# Edits to a nanobody directed at a glutaredoxin domain-containing protein

The target was a glutaredoxin domain-containing protein from Actinomycetota.

Target sequence: MAARSDVSQDVATDNQLIMYSTPWCGYCRRLKSQMDRAGIPYTEIDITDDPESTAFVESVNGGNQTVPTVRLPDGRALTNPTLPQLTAALAATS

Starting nanobody, numbered sequentially along the chain: EVQLVESGGGVVQPGGSLRLSCVASRISIAGDPMAWYRQTPGNQRDWLATIADNGYTKYADSVKGRFTVSRDNAKNTVYLQMNSLRPEDTALYYCRDSFKGYWGQGTLVTVSS

Predicted complex (target, then binder):
Amino acid sequence: MAARSDVSQDVATDNQLIMYSTPWCGYCRRLKSQMDRAGIPYTEIDITDDPESTAFVESVNGGNQTVPTVRLPDGRALTNPTLPQLTAALAATS
Amino acid sequence: EVQLVESGGGVVQPGGSLRLSCVASRISIAGDPMAWYRQTPGNQRDWLATIADNGYTKYADSVKGRFTVSRDNAKNTVYLQMNSLRPEDTALYYCRDSFKGYWGQGTLVTVSS
């Protein structure tokens, strides 16, 4: 079932914190390290050669494949957030 | 039970057109990117198109210019307009809710003379 183009490998992302990344993204590695140290659970999706994930990232960044892009459990997206911005957004109801 | 149900498949001659529909039940597609895939026997599913909730679209090169994805959130439905169909478009076509991970059962499109 899962092709490389899936989001994929049939992982449901609803109600999860998702970090979209690439292997070469320094800000992604830093944010990932910060979330790990803070005990914040998340799923990382590498958008390299994944057109479905790439399309989503483009849709929230004006057509640009900007990473890190973080999708909150409620569906909102943050582009290149700081950890304080991310934690504040997670605490907000919406 | 959550379902995505594709319809509109059938047999069509080369150069013809078909419009596929994907109706969701027990979930709302509003807020979610939706995608179309197709699969031929013995092969993995190929991504064809994605449409984000805000209307942003992206297409695979193989269908760009011939296929158009659209959505109607009020009807909980996604569409795929397929024009200039070719024999190599013969496949089982699936829709997917990319965030929730649900797949439809598929609708068969056969392009032959």

All structures and binding effects described here were computed rather than measured, and are best read as plausible estimates.

## 1. Ala35→Val, Tyr56→Ala

In the starting design, the first reference, Ala35 of CDR1 grazed target Glu52. Tyr56 of CDR2 lay against target Ala55, Glu58 and Ser59 and hydrogen-bonded to Glu58. The predicted effect was strongly negative, and no reliable pose emerged. Losing the ring and its hydroxyl was a likely cause, although valine may also have contributed.

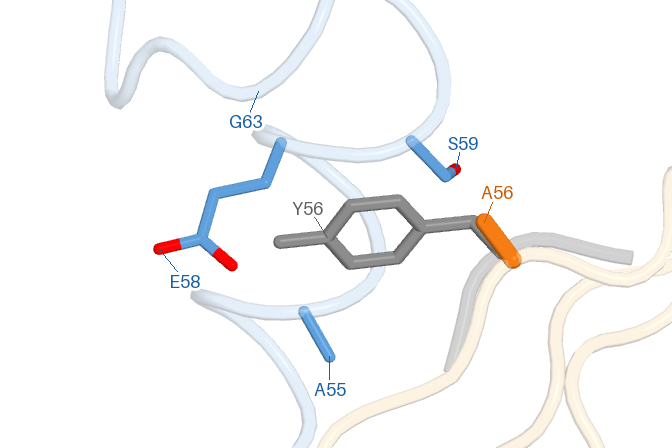
Tyr56→Ala overlaid on the earlier pose near target Ala55, Glu58 and Ser59, with the old side chain gray, the new one orange and target residues blue. Dashes in these pictures mark polar contacts in a single prediction; the text follows the consensus of the predictions, so the two can differ.

## 2. Ala30→Ser, Lys100→Arg

Ala30 of CDR1 had no stable partner, while Lys100 of CDR3 rested on target Asp14. Together the edits had a large negative predicted effect. The mutant could not be placed with confidence, and the contacts did not explain why such conservative changes cost so much.

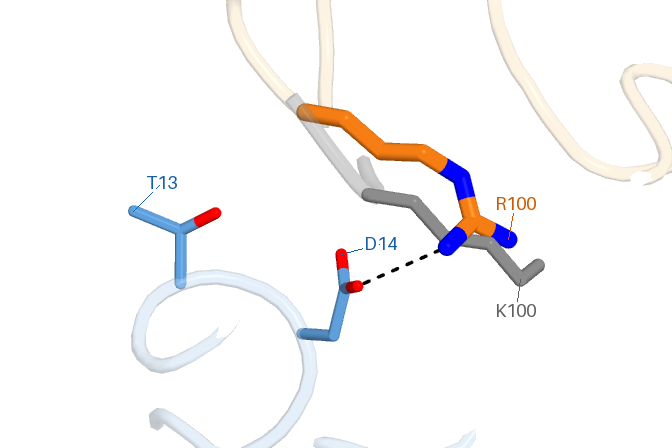
Lys100→Arg with target Thr13 and Asp14.

## 3. Pro33→Met, Lys100→Arg, Gly101→Arg

Pro33 of CDR1 only brushed target Phe56. In CDR3, Lys100 met target Asp14 and Gly101 lightly touched target Ala12. The predicted effect was positive, and this mutant became the reference with all three edits.

In a shifted pose, Met33 packed against target Ala55 and Phe56, Arg101 reached target Asp10, and Arg100 had no stable contact. Methionine plausibly covered a hydrophobic patch that proline hardly reached, but no edit could be credited individually.

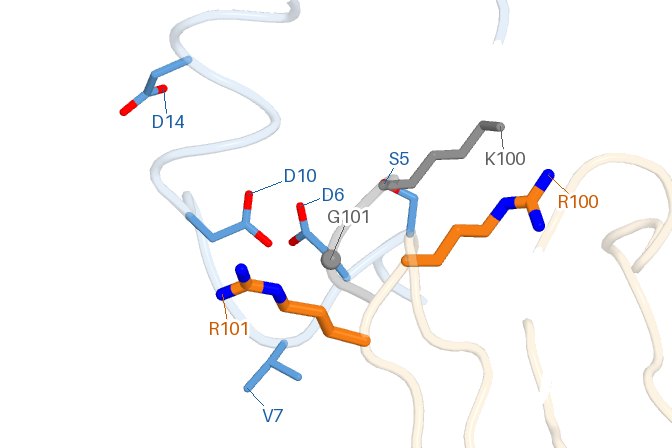
Gly101→Arg and Lys100→Arg with target Asp6, Asp10 and Asp14.

## 4. Met33→Leu, Asp53→Asn

Met33 covered target Ala55 and Phe56, whereas Asp53 of CDR2 made no lasting contact. The predicted effect was neutral, so the reference stood. After a shift in pose, Leu33 lay against target Glu52 and Phe56, and Asn53 remained unengaged. Leucine apparently offered comparable hydrophobic cover.

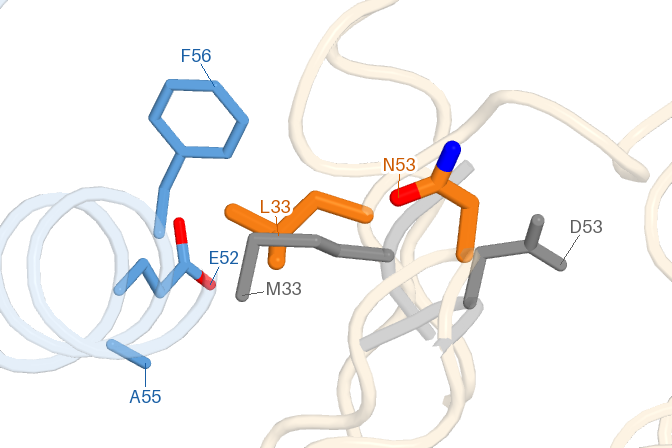
Met33→Leu and Asp53→Asn with target Glu52, Ala55 and Phe56.

## 5. Asn54→Ser, Tyr56→Ile, Tyr102→Arg

Asn54 of CDR2 hydrogen-bonded to the backbone of target Ser59, and Tyr56 lay along the same helix. Tyr102 of CDR3 had no regular partner. The prediction was sharply negative, with no dependable pose. Serine may have been too short for the backbone bond, and isoleucine had no hydroxyl to offer target Glu58.

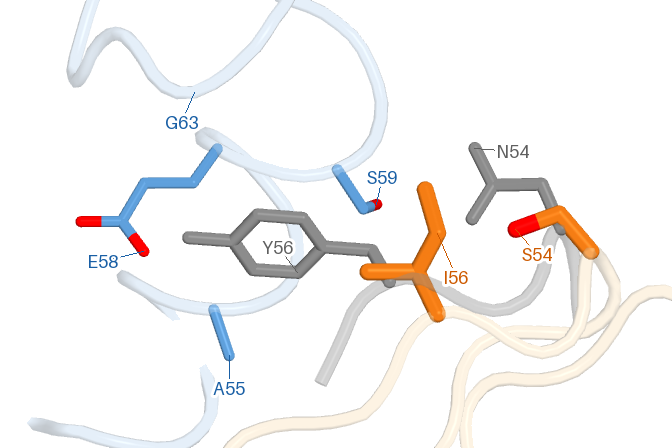
Tyr56→Ile and Asn54→Ser with target Ala55, Glu58 and Ser59.

## 6. Tyr56→Met, Arg100→His

Tyr56 supplied both packing and a hydrogen bond at target Glu58, while Arg100 had no stable contact. This pair had a strongly negative predicted effect and left the pose uncertain. The Tyr56 edit was the likelier cause, since methionine reproduces neither a flat ring nor a hydroxyl.

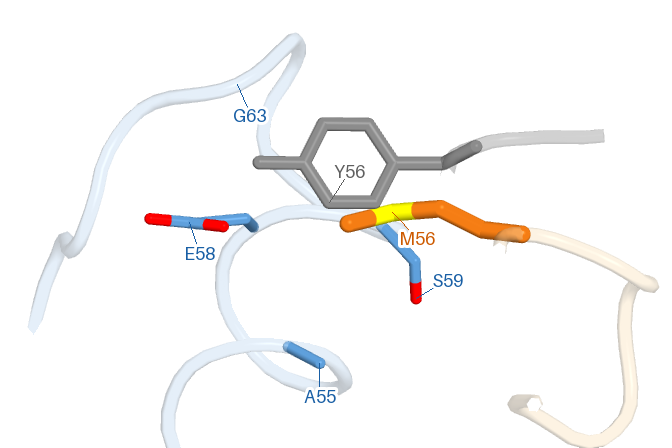
Tyr56→Met with target Ala55, Glu58 and Ser59.

## 7. Met33→Ile, Ser98→Thr, Arg101→Gly

Met33 sat on target Ala55 and Phe56. In CDR3, Ser98 hydrogen-bonded to target Glu52 and Arg101 leaned on target Asp10. A large negative effect was predicted.

The pose moved: Ile33 kept only target Phe56, Thr98 touched target Glu52 without a hydrogen bond, and Gly101 was disengaged. Isoleucine, which branches next to the backbone, may have fitted less well than methionine or leucine, though this mutant alone could not separate the edits.

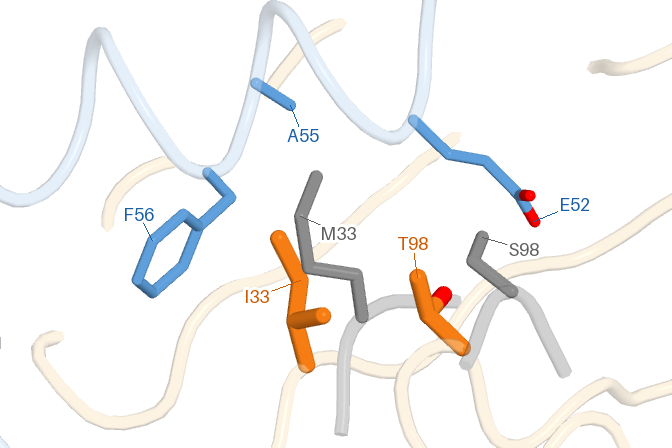
Met33→Ile and Ser98→Thr with target Glu52, Ala55 and Phe56.

## 8. Arg101→Met, Tyr102→Arg

Arg101 rested against target Asp10, and Tyr102 lacked a steady partner. The predicted effect was negative. In an altered pose, Arg102 formed a salt bridge with target Asp10, Met101 grazed target Thr13, and binder Ala35 met target Glu52. These contacts did not explain the decline, but showed that a new salt bridge need not improve a design.

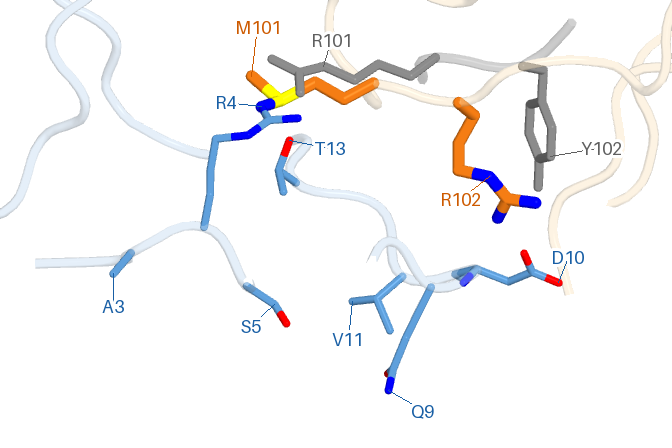
Arg101→Met and Tyr102→Arg with target Gln9, Asp10 and Thr13.

## 9. Ala30→Arg, Arg100→Tyr, Arg101→Gly

Of these residues only Arg101 had a stable contact, with target Asp10. The predicted effect was essentially nil, and the reference was retained.

None of the new residues engaged the target. As the pose shifted, the backbone of binder Gly31 hydrogen-bonded to target Arg71 and binder Ala35 reached target Glu52, while binder Phe99 left target Phe56. Gains and losses may have cancelled.

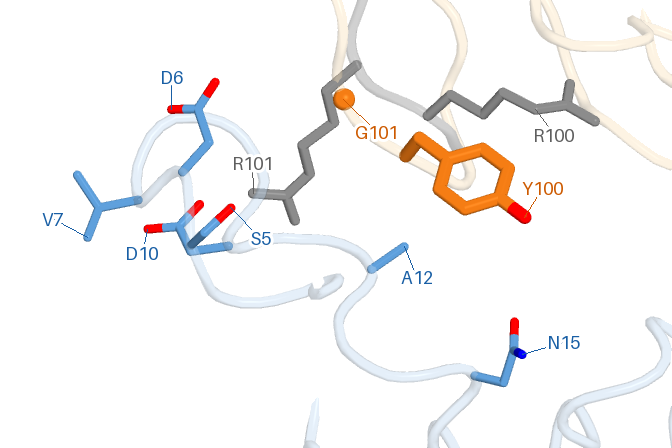
Arg101→Gly and Arg100→Tyr with target Asp10, Ala12 and Asn15.

## 10. Tyr56→Met, Ser98→Ala

Tyr56 and Ser98 hydrogen-bonded to target Glu58 and Glu52, respectively, and Tyr56 also packed along their helix. The combination was predicted to be strongly negative and gave no trustworthy pose. Removing both hydroxyls probably weakened the hold at two points on this helix.

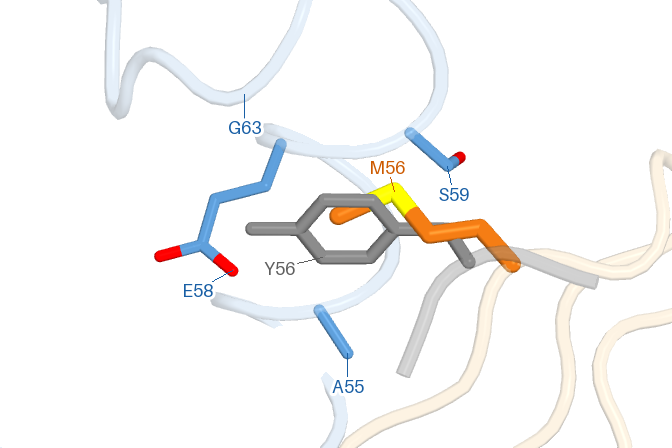
Tyr56→Met with target Ala55, Glu58 and Ser59.

## 11. Tyr56→Asn, Ser98→Val, Phe99→Tyr

Tyr56 and Ser98 engaged the same two target glutamates, and Phe99 of CDR3 nestled against target Phe56 and Arg71. The predicted effect was heavily negative, and no pose could be assigned reliably. Asparagine is polar but lacks tyrosine's reach, and valine cannot hydrogen-bond through its side chain. Either could have been responsible, leaving the role of Tyr99 unknown.

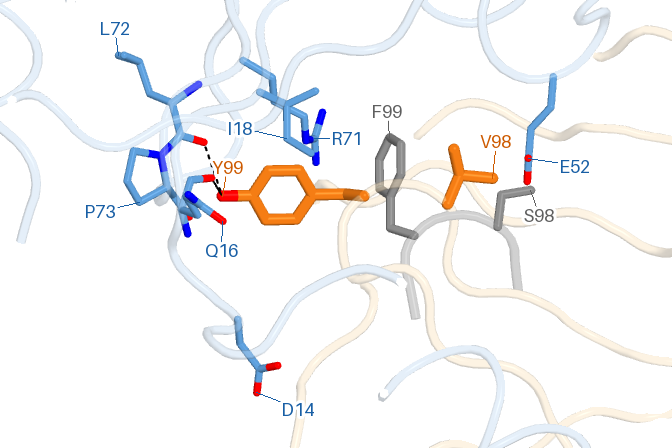
Phe99→Tyr and Ser98→Val with target Asp14, Glu52 and Arg71.

## 12. Thr50→Lys, Tyr56→Arg, Arg96→Tyr

Thr50 and Tyr56 of CDR2 both touched target Ala55, with Tyr56 extending to target Glu58 and Ser59. Arg96 of CDR3 formed a salt bridge with target Glu52. The mutant had a large negative predicted effect and no credible pose. Although the helix is acidic, long charged side chains may have suited the surface around Ala55 poorly, and tyrosine could not maintain the salt bridge.

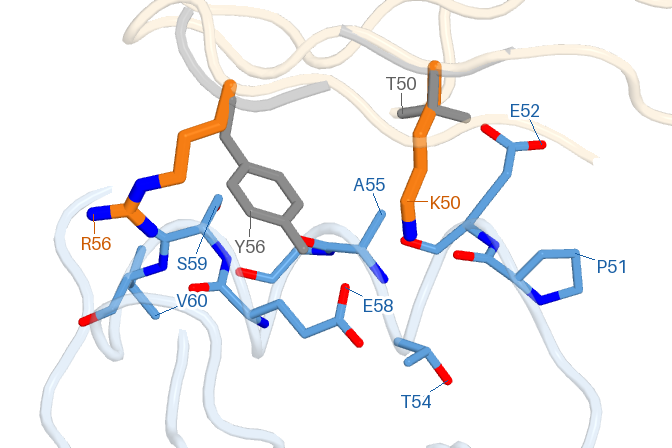
Tyr56→Arg and Thr50→Lys overlaid on the earlier pose, with target Glu52, Ala55 and Glu58.

## 13. Met33→Phe, Arg100→Ser

Met33 lay over target Ala55 and Phe56, and Arg100 was without a stable partner. The predicted effect proved strongly negative, with the pose unresolved. A rigid ring may have been too bulky at position 33, although the serine could not be excluded as a cause.

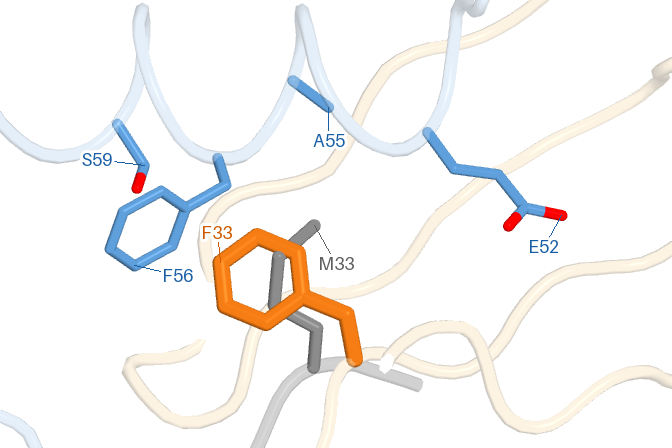
Met33→Phe with target Glu52, Ala55 and Phe56.

## 14. Ser98→Thr, Arg101→Gly

Ser98 donated a hydrogen bond to target Glu52, and Arg101 contacted target Asp10. The pair had a positive predicted effect, and both edits passed into a new reference.

Thr98 kept the hydrogen bond and added packing against Glu52, plausibly through its methyl group. Gly101 made no stable contact, but binder Phe99 gained a backbone-to-backbone hydrogen bond with target Asp14, perhaps because glycine let the loop settle. The two contributions could not be separated. Mutant 7 differed from this one only by Ile33, which identified isoleucine as its liability.

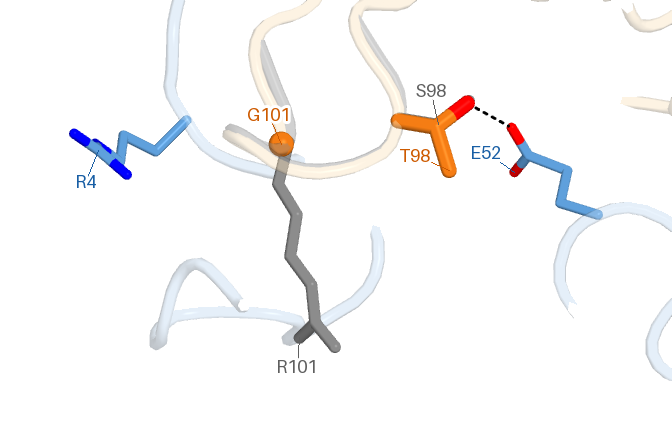
Arg101→Gly and Ser98→Thr, with the old binder overlaid on the new pose beside target Arg4 and Glu52.

## 15. Phe99→Ser, Tyr102→Trp

Phe99 hydrogen-bonded through its backbone to target Thr13 and Asp14, while its ring lay against target Phe56 and Arg71. Tyr102 had no steady contact. The prediction was strongly negative.

Ser99 preserved the backbone bonds but lost the packing, and Trp102 found no partner. In the shifted pose, binder Trp47 met target Glu52, and binder Arg100 left target Asp14 as the like-charged binder Asp32 approached it. The backbone bonds apparently could not compensate for the missing ring.

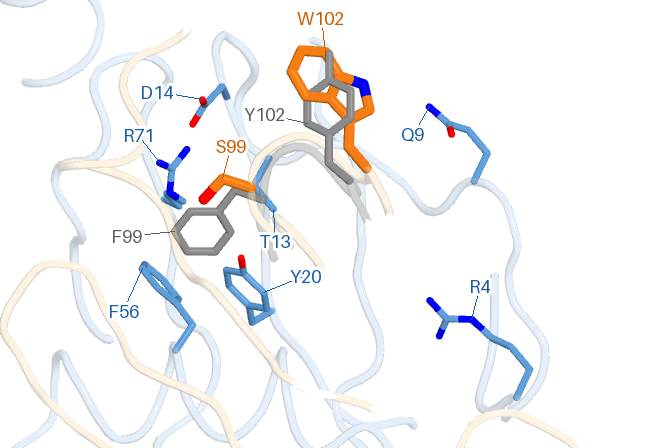
Phe99→Ser and Tyr102→Trp with target Thr13, Asp14, Phe56 and Arg71.

## 16. Lys58→Arg, Arg96→Lys, Tyr102→Leu

Lys58 of CDR2 touched target Ala55 and paired with target Glu58, Arg96 paired with target Glu52, and Tyr102 was unengaged. The predicted effect was neutral, and the edits were not retained.

Both salt bridges survived a shift in pose, which probably explained the tolerance. Arg58 also reached target Thr54 and Lys96 engaged target Gln9, while Leu102 stayed free. Among other changes, binder Tyr56 lost target Ala55 and binder Arg100 lost target Asp14.

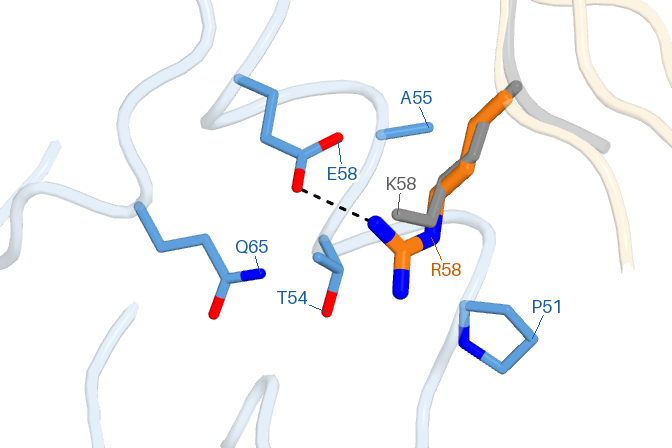
Lys58→Arg with target Thr54, Ala55 and Glu58.

## What the predictions favored

Mutant 14 was the best design overall, differing from the start by Pro33→Met, Ser98→Thr and Lys100→Arg. Its predicted binding was far better than that of the starting nanobody, and its interface was modelled with confidence.

Final sequence: EVQLVESGGGVVQPGGSLRLSCVASRISIAGDMMAWYRQTPGNQRDWLATIADNGYTKYADSVKGRFTVSRDNAKNTVYLQMNSLRPEDTALYYCRDTFRGYWGQGTLVTVSS

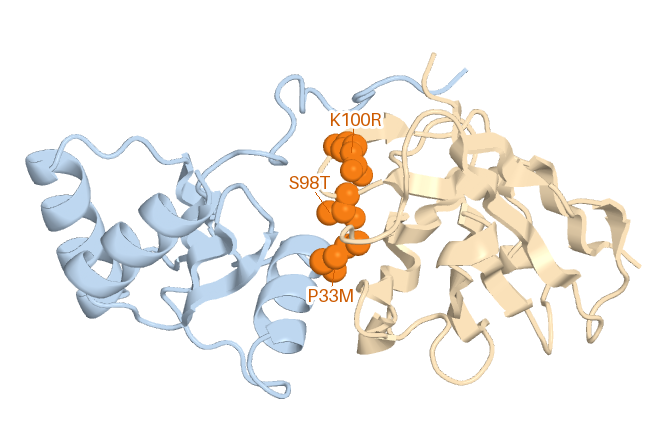
The final complex, with the target pale blue, the binder pale orange and side chains that differ from the start as orange spheres.

The predictions favored a binder that gripped the target helix from Pro51 to Ser59. Target Glu52 took hydrogen bonds from binder Tyr37 and a small hydroxyl residue at 98, and a salt bridge from arginine or lysine at 96. Target Glu58 took a basic residue at binder position 58 and the hydroxyl of Tyr56. Methionine or leucine at 33 covered target Phe56, while the ring of binder Phe99 met target Phe56 and Arg71 and its backbone paired with target Thr13 and Asp14. Binder Trp47, Thr50 and Asn54 completed the helix contacts, and framework Arg45 and Trp103 held target Asp6 and Val7.

The predictions argued against isoleucine at binder position 33 and, less conclusively, against phenylalanine there or serine at 99. Every mutant lacking Tyr56 or a hydroxyl at 98 fared far worse, although each carried other edits. Basic residues reaching target Asp10 from positions 101 or 102 appeared dispensable.